# Substitutions in a minibinder against a *Linum tenue* ADP-ribosyl cyclase

The target is ADP-ribosyl cyclase/cyclic ADP-ribose hydrolase from *Linum tenue*, possibly a single domain of it.

Target sequence: MLSIVVLSGGYASSEYCLDELVKIMNCRKENGHRVFPVYYKVSPDDDVADPASSGVYKADLDRHKRRHSYDRVATWIHALRSISHISGWVVTDHT

Starting binder sequence: MTIVNVSGNAILRISLVTFIFTRLSKDKYLLEYKLDGKSVFFPLDKKKDDVHILMVPLDPDDEDDDDGVKKPYDVLVKLQ

All structures here are computed, and the binding effects estimated from them have not been tested experimentally.

## Around target Tyr40

The first binder variant, p.Leu58Ser, is predicted to bind much more weakly than the starting design, which remains the running best. Leu58 lies in a loop and rests against target Val6 and Tyr40, whereas serine only grazes Tyr40. A small polar side chain probably leaves this nonpolar patch poorly covered.

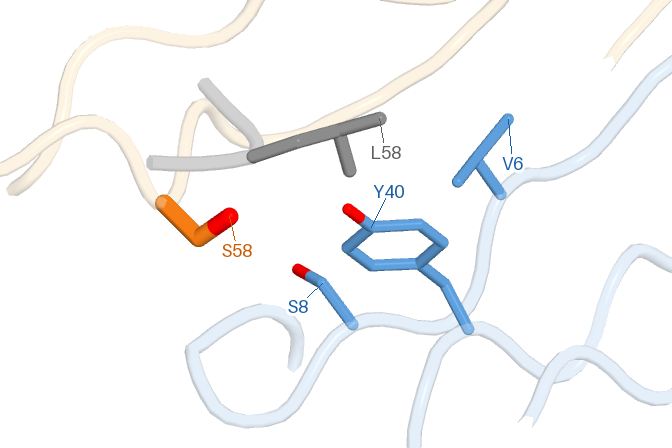
The p.Leu58Ser substitution beside target Val6, Ser8 and Tyr40, with the old side chain gray, the new one orange and target residues blue. Only one of the repeated predictions is pictured each time, with dashes for its possible hydrogen bonds; the text follows the consensus of the predictions, so the two can differ.

With p.Leu35Ile, the binder is predicted to bind more tightly, and this variant becomes the running best. Both side chains meet target Tyr40 and Trp89, while binder Tyr33 gains contact with target Phe36. Isoleucine's β-branched shape may suit the strand that carries it and help seat its neighbors.

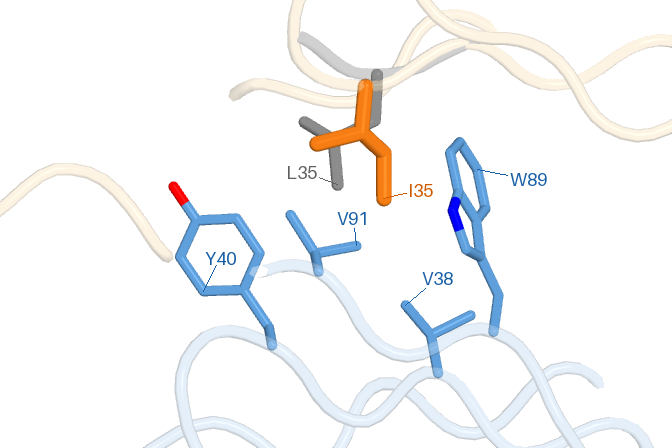
The p.Leu35Ile substitution with target Val38, Tyr40, Trp89 and Val91.

## The paired strand and its surroundings

Predicted binding is essentially unchanged by p.Val51Ile, which is not kept. Valine only brushes target Met1, Leu2 and Ile4, and the longer isoleucine settles against Ile4. Any benefit may be offset by the loss of a hydrogen bond from binder Asp49 to the target Met1 backbone.

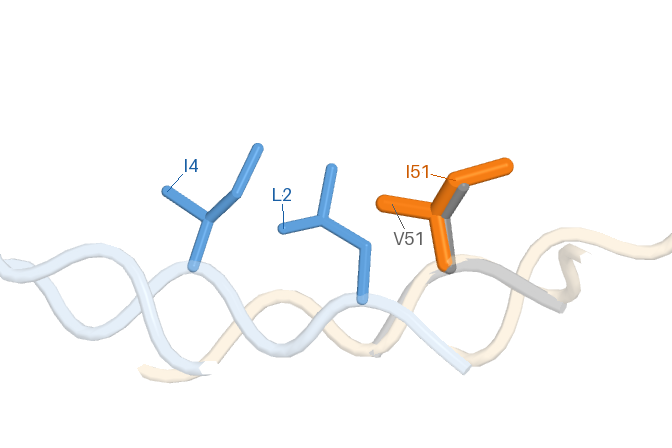
The p.Val51Ile substitution near target Leu2 and Ile4.

The p.Leu54Phe variant is predicted to bind far more weakly and is set aside. Binder Leu54 pairs its backbone with target Ile4 and Val6, and its side chain meets target Tyr11, Cys17 and Glu20. Phenylalanine keeps all of these and reaches target Tyr16, but binder Val56 loses target Gly10. The rigid ring may be too bulky here, disturbing the adjacent packing despite touching more of the target.

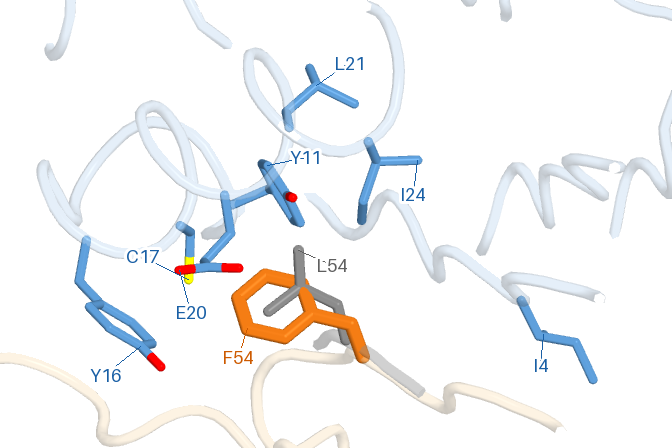
The p.Leu54Phe substitution among target Tyr11, Tyr16, Cys17, Glu20 and Ile24.

For p.Pro57Asp, the prediction is tighter binding, so it joins Ile35 in the running best. Neither residue at this loop position contacts the target consistently. Elsewhere, binder Asp36 gains a salt bridge to target Lys41, and binder Leu54 and Val69 reach target Ile24 and Ser14, respectively. Binder Pro72 loses target Cys17, and binder Asp49 loses its hydrogen bond to target Met1. The benefit seems indirect, perhaps because removing proline lets the loop relax.

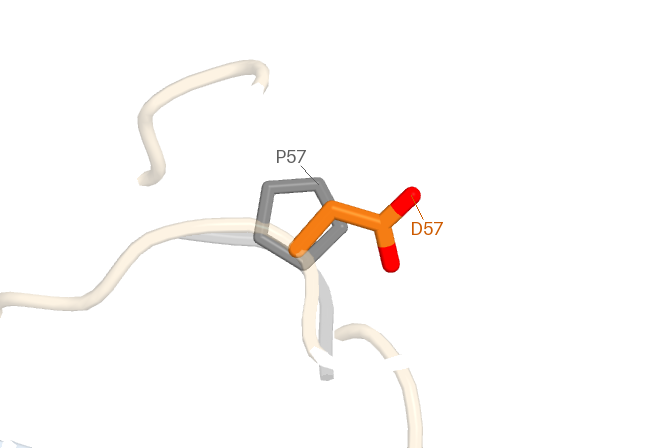
The p.Pro57Asp substitution, with no target residue near enough to show.

Introducing p.Asp49Trp yields a binder predicted to bind much more weakly, and it is discarded. Binder Asp49 forms a loop salt bridge with target Arg34, which tryptophan exchanges for packing against target Met1 and Leu2. The backbone hydrogen bond between binder Lys48 and target Met1 also disappears, as do the recently gained Asp36 and Val69 contacts. Nonpolar bulk appears to be a poor replacement for this charge pair.

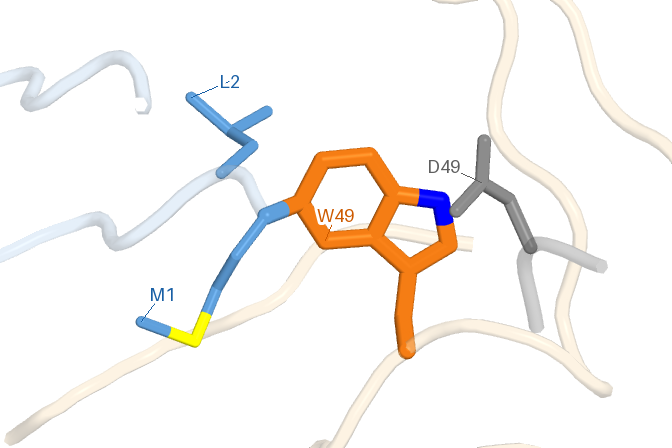
The p.Asp49Trp substitution beside target Met1 and Leu2, with the old binder overlaid on the new pose.

The p.Leu44Arg variant is predicted to bind more weakly and is also dropped. Leucine on this binder strand scarcely reaches target Leu2, whereas arginine brings a positive charge close to target Arg34. Binder Phe19 gains packing against target Ile4, but binder Lys48 loses its backbone bond to target Met1. Repulsion between the arginines is a plausible cause.

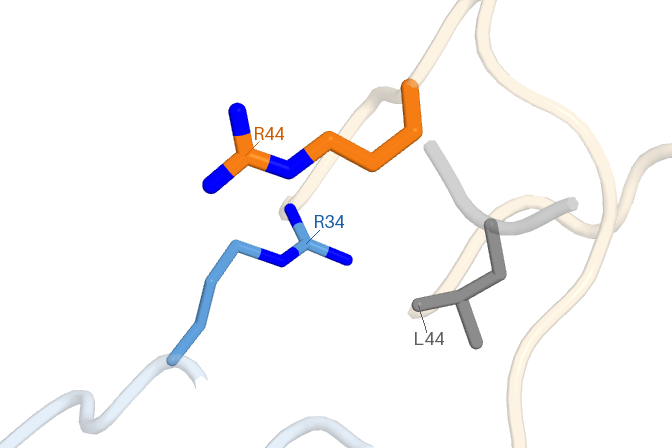
The p.Leu44Arg substitution near target Arg34, with the old binder overlaid on the new pose.

With p.His52Phe, the design is predicted to bind far more weakly, leaving the running best in place. Binder His52 pairs its backbone with target Leu2 and Ile4, and its side chain lies against target Ser3 and Ile24. Phenylalanine preserves the pairing and the Ile24 contact but loses Ser3, and the binder's Asp36 salt bridge breaks. A larger, wholly nonpolar ring may fit this partly polar site poorly.

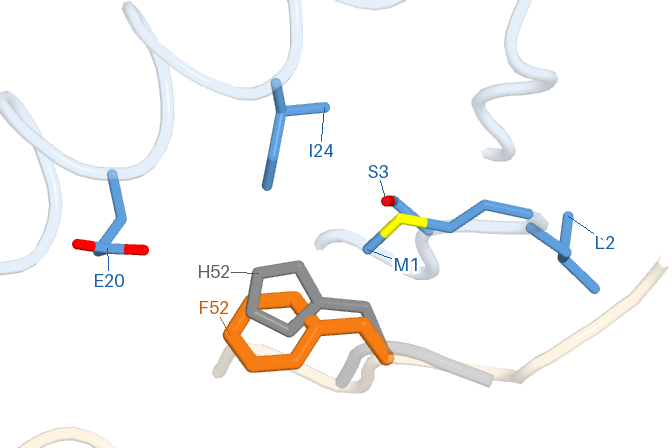
The p.His52Phe substitution with target Leu2, Ser3, Glu20 and Ile24.

At the same position, p.His52Glu is predicted to bind much more weakly and is not retained. The model cannot place this variant reliably on the target, so its contacts are uncertain. Negative charge near target Glu20 could be unfavorable. Together, the two variants suggest that the site suits histidine's combination of a compact ring and polarity.

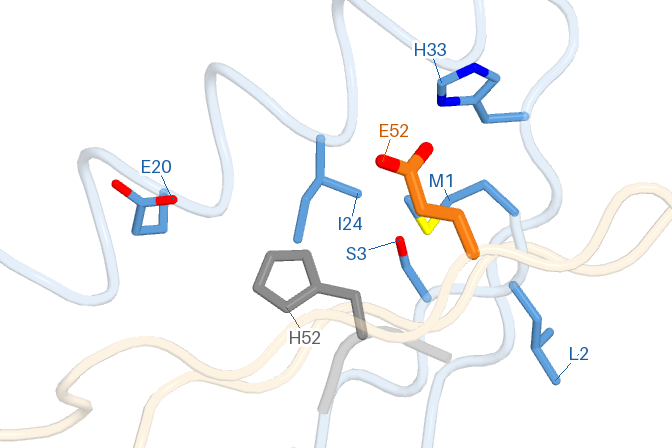
The p.His52Glu variant overlaid on the earlier design's pose, with target Leu2, Ser3, Glu20, Ile24 and His33.

## Near target Ile4 and Ser13

The p.Phe19Val variant is predicted to bind about as tightly as the running best and is not adopted. Binder Phe19 makes only glancing contact with target Ile4, and valine makes no consistent contact. With nearby packing both gained and lost, this strand position seems to contribute little.

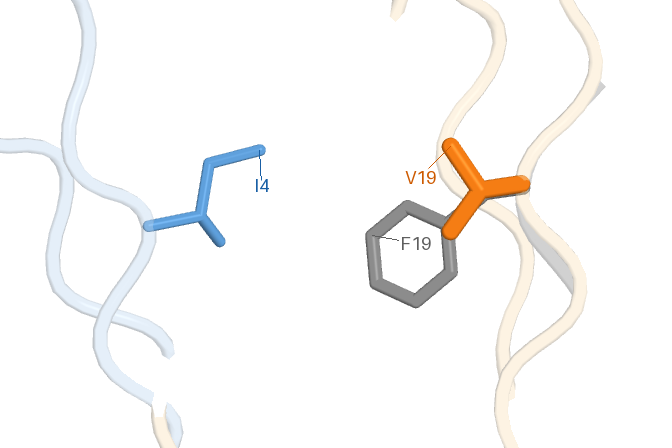
The p.Phe19Val substitution near target Ile4.

After p.Gly68Ser, the binder is predicted to bind more weakly, so glycine stays. Gly68 lightly touches target Ser13, while serine has no stable contact. Binder Lys70 loses its backbone hydrogen bond to target Ser13, and the Asp36 salt bridge is again absent. Glycine may permit a loop conformation that serine disfavors.

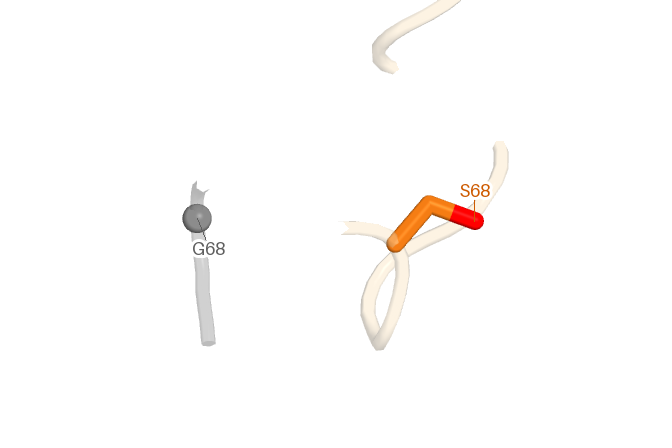
The p.Gly68Ser substitution, with the old binder overlaid on the new pose and no target residue near enough to show.

## The face bearing target Phe36 and Trp89

The p.Tyr33Met variant is predicted to bind more tightly and becomes the running best, retaining Ile35 and Asp57. From its binder strand, methionine covers the same target residues as tyrosine: Ile4, Phe36, Val38 and Trp89. Binder Phe42 gains target Ile4, although the Asp36 salt bridge and the contact of binder Leu54 with target Ile24 are lost. A flexible nonpolar chain may conform to this hydrophobic surface better than a rigid phenol.

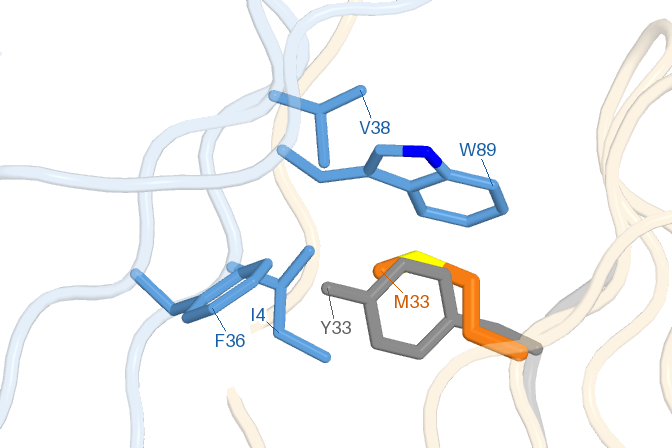
The p.Tyr33Met substitution against target Ile4, Phe36, Val38 and Trp89.

No appreciable change in binding is predicted for p.Asp36Leu, which is not carried forward. In this binder loop, aspartate now only skims target Tyr40, Lys41 and Val91. Leucine does likewise and also grazes target Thr92, suggesting that the charge is dispensable.

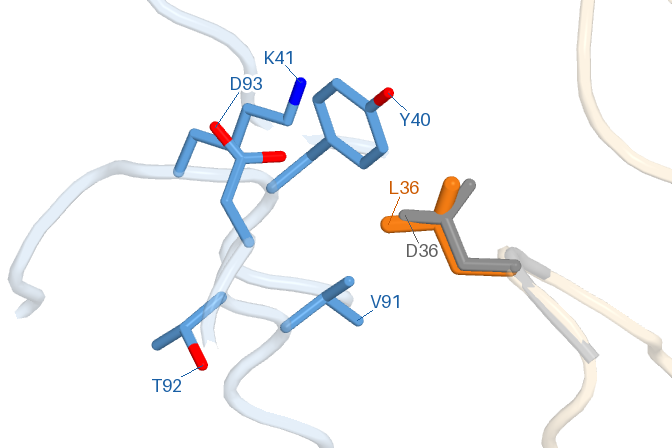
The p.Asp36Leu substitution near target Tyr40, Lys41, Val91 and Thr92.

The p.Asp36Tyr variant is predicted to bind with similar strength to the running best, so aspartate remains. Tyrosine hydrogen-bonds to target Tyr40 and Lys41 and lies against both and Val91, but binder Ile35 loses Tyr40. As with leucine, binder Asp49 regains its hydrogen bond to target Met1. The new contacts may partly replace existing ones, and the position appears broadly tolerant.

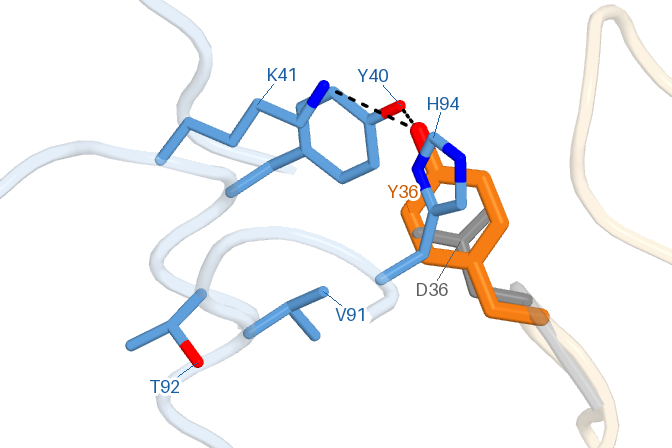
The p.Asp36Tyr substitution with target Tyr40, Lys41 and Val91.

Predicted binding holds steady with p.Val40Leu, and the substitution is not kept. Leucine on this binder strand preserves valine's contact with target Trp89 and adds target Phe36, while binder Phe42 loses target Ile4. These changes may cancel.

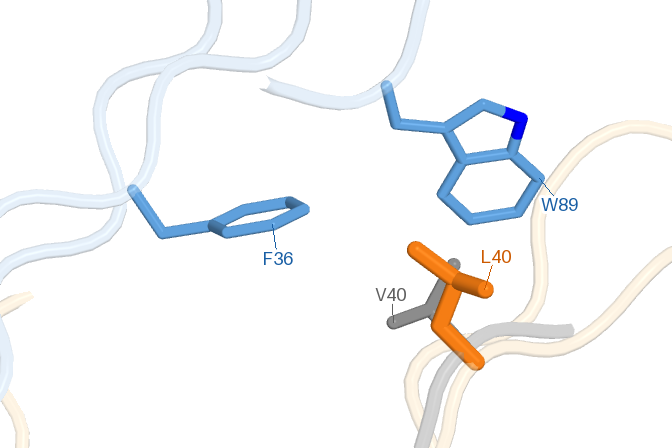
The p.Val40Leu substitution beside target Phe36 and Trp89.

The p.Phe42Trp variant is predicted to bind neither more tightly nor more weakly, and phenylalanine is retained. Both rings extend from the binder strand onto target Leu2, Ile4 and Phe36. The larger indole seems to be accommodated without finding a new partner.

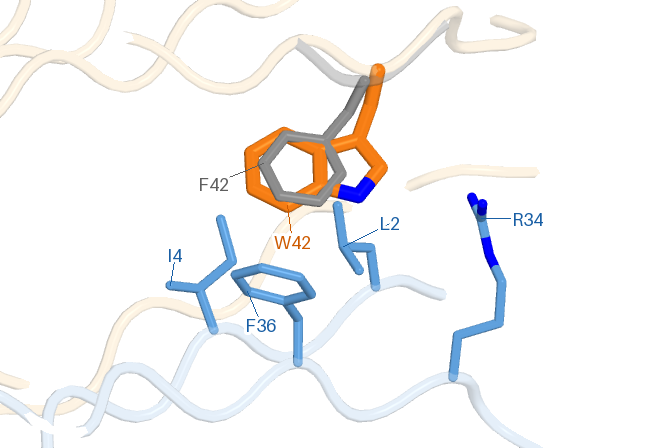
The p.Phe42Trp substitution with target Leu2, Ile4, Arg34 and Phe36.

## The interface as a whole

The best design overall is p.Tyr33Met + p.Leu35Ile + p.Pro57Asp. It is predicted to bind much more tightly than the starting design, with a confidently modeled interface.

Final binder sequence: MTIVNVSGNAILRISLVTFIFTRLSKDKYLLEMKIDGKSVFFPLDKKKDDVHILMVDLDPDDEDDDDGVKKPYDVLVKLQ

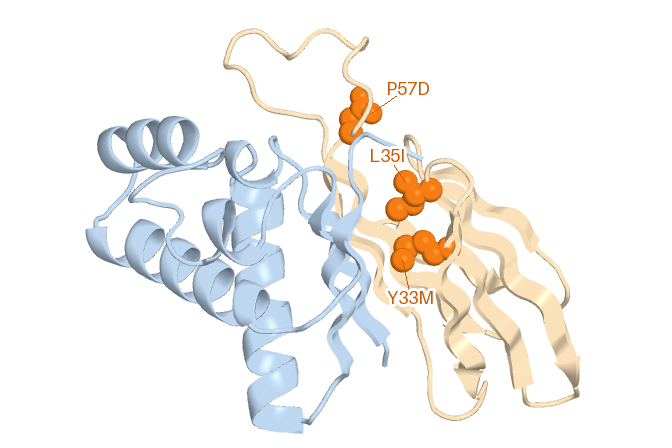
The final complex, with the target pale blue, the binder pale orange and the side chains that differ from the start as orange spheres.

The predictions favor a binder that pairs its backbone with the target's N-terminal strand, through binder positions 50, 52 and 54. Along that pairing, they favor histidine at 52 and leucine at 54, followed by a nonpolar residue such as Leu58 over target Val6 and Tyr40. The hydrophobic face formed by target Ile4, Phe36, Val38 and Trp89 is best served by binder Met33 and Ile35, supported by an aliphatic residue at 40 and an aromatic one at 42. In the binder's loops, the models prefer Asp49 opposite target Arg34, aspartate over proline at 57, and glycine at 68.

Binder positions 19, 36 and 51 tolerate the alternatives tried, but added contacts alone do not ensure tighter predicted binding. The predictions argue against phenylalanine at 52 or 54, glutamate at 52, serine at 58 or 68, tryptophan in place of the Asp49 salt bridge, and positive charge near target Arg34.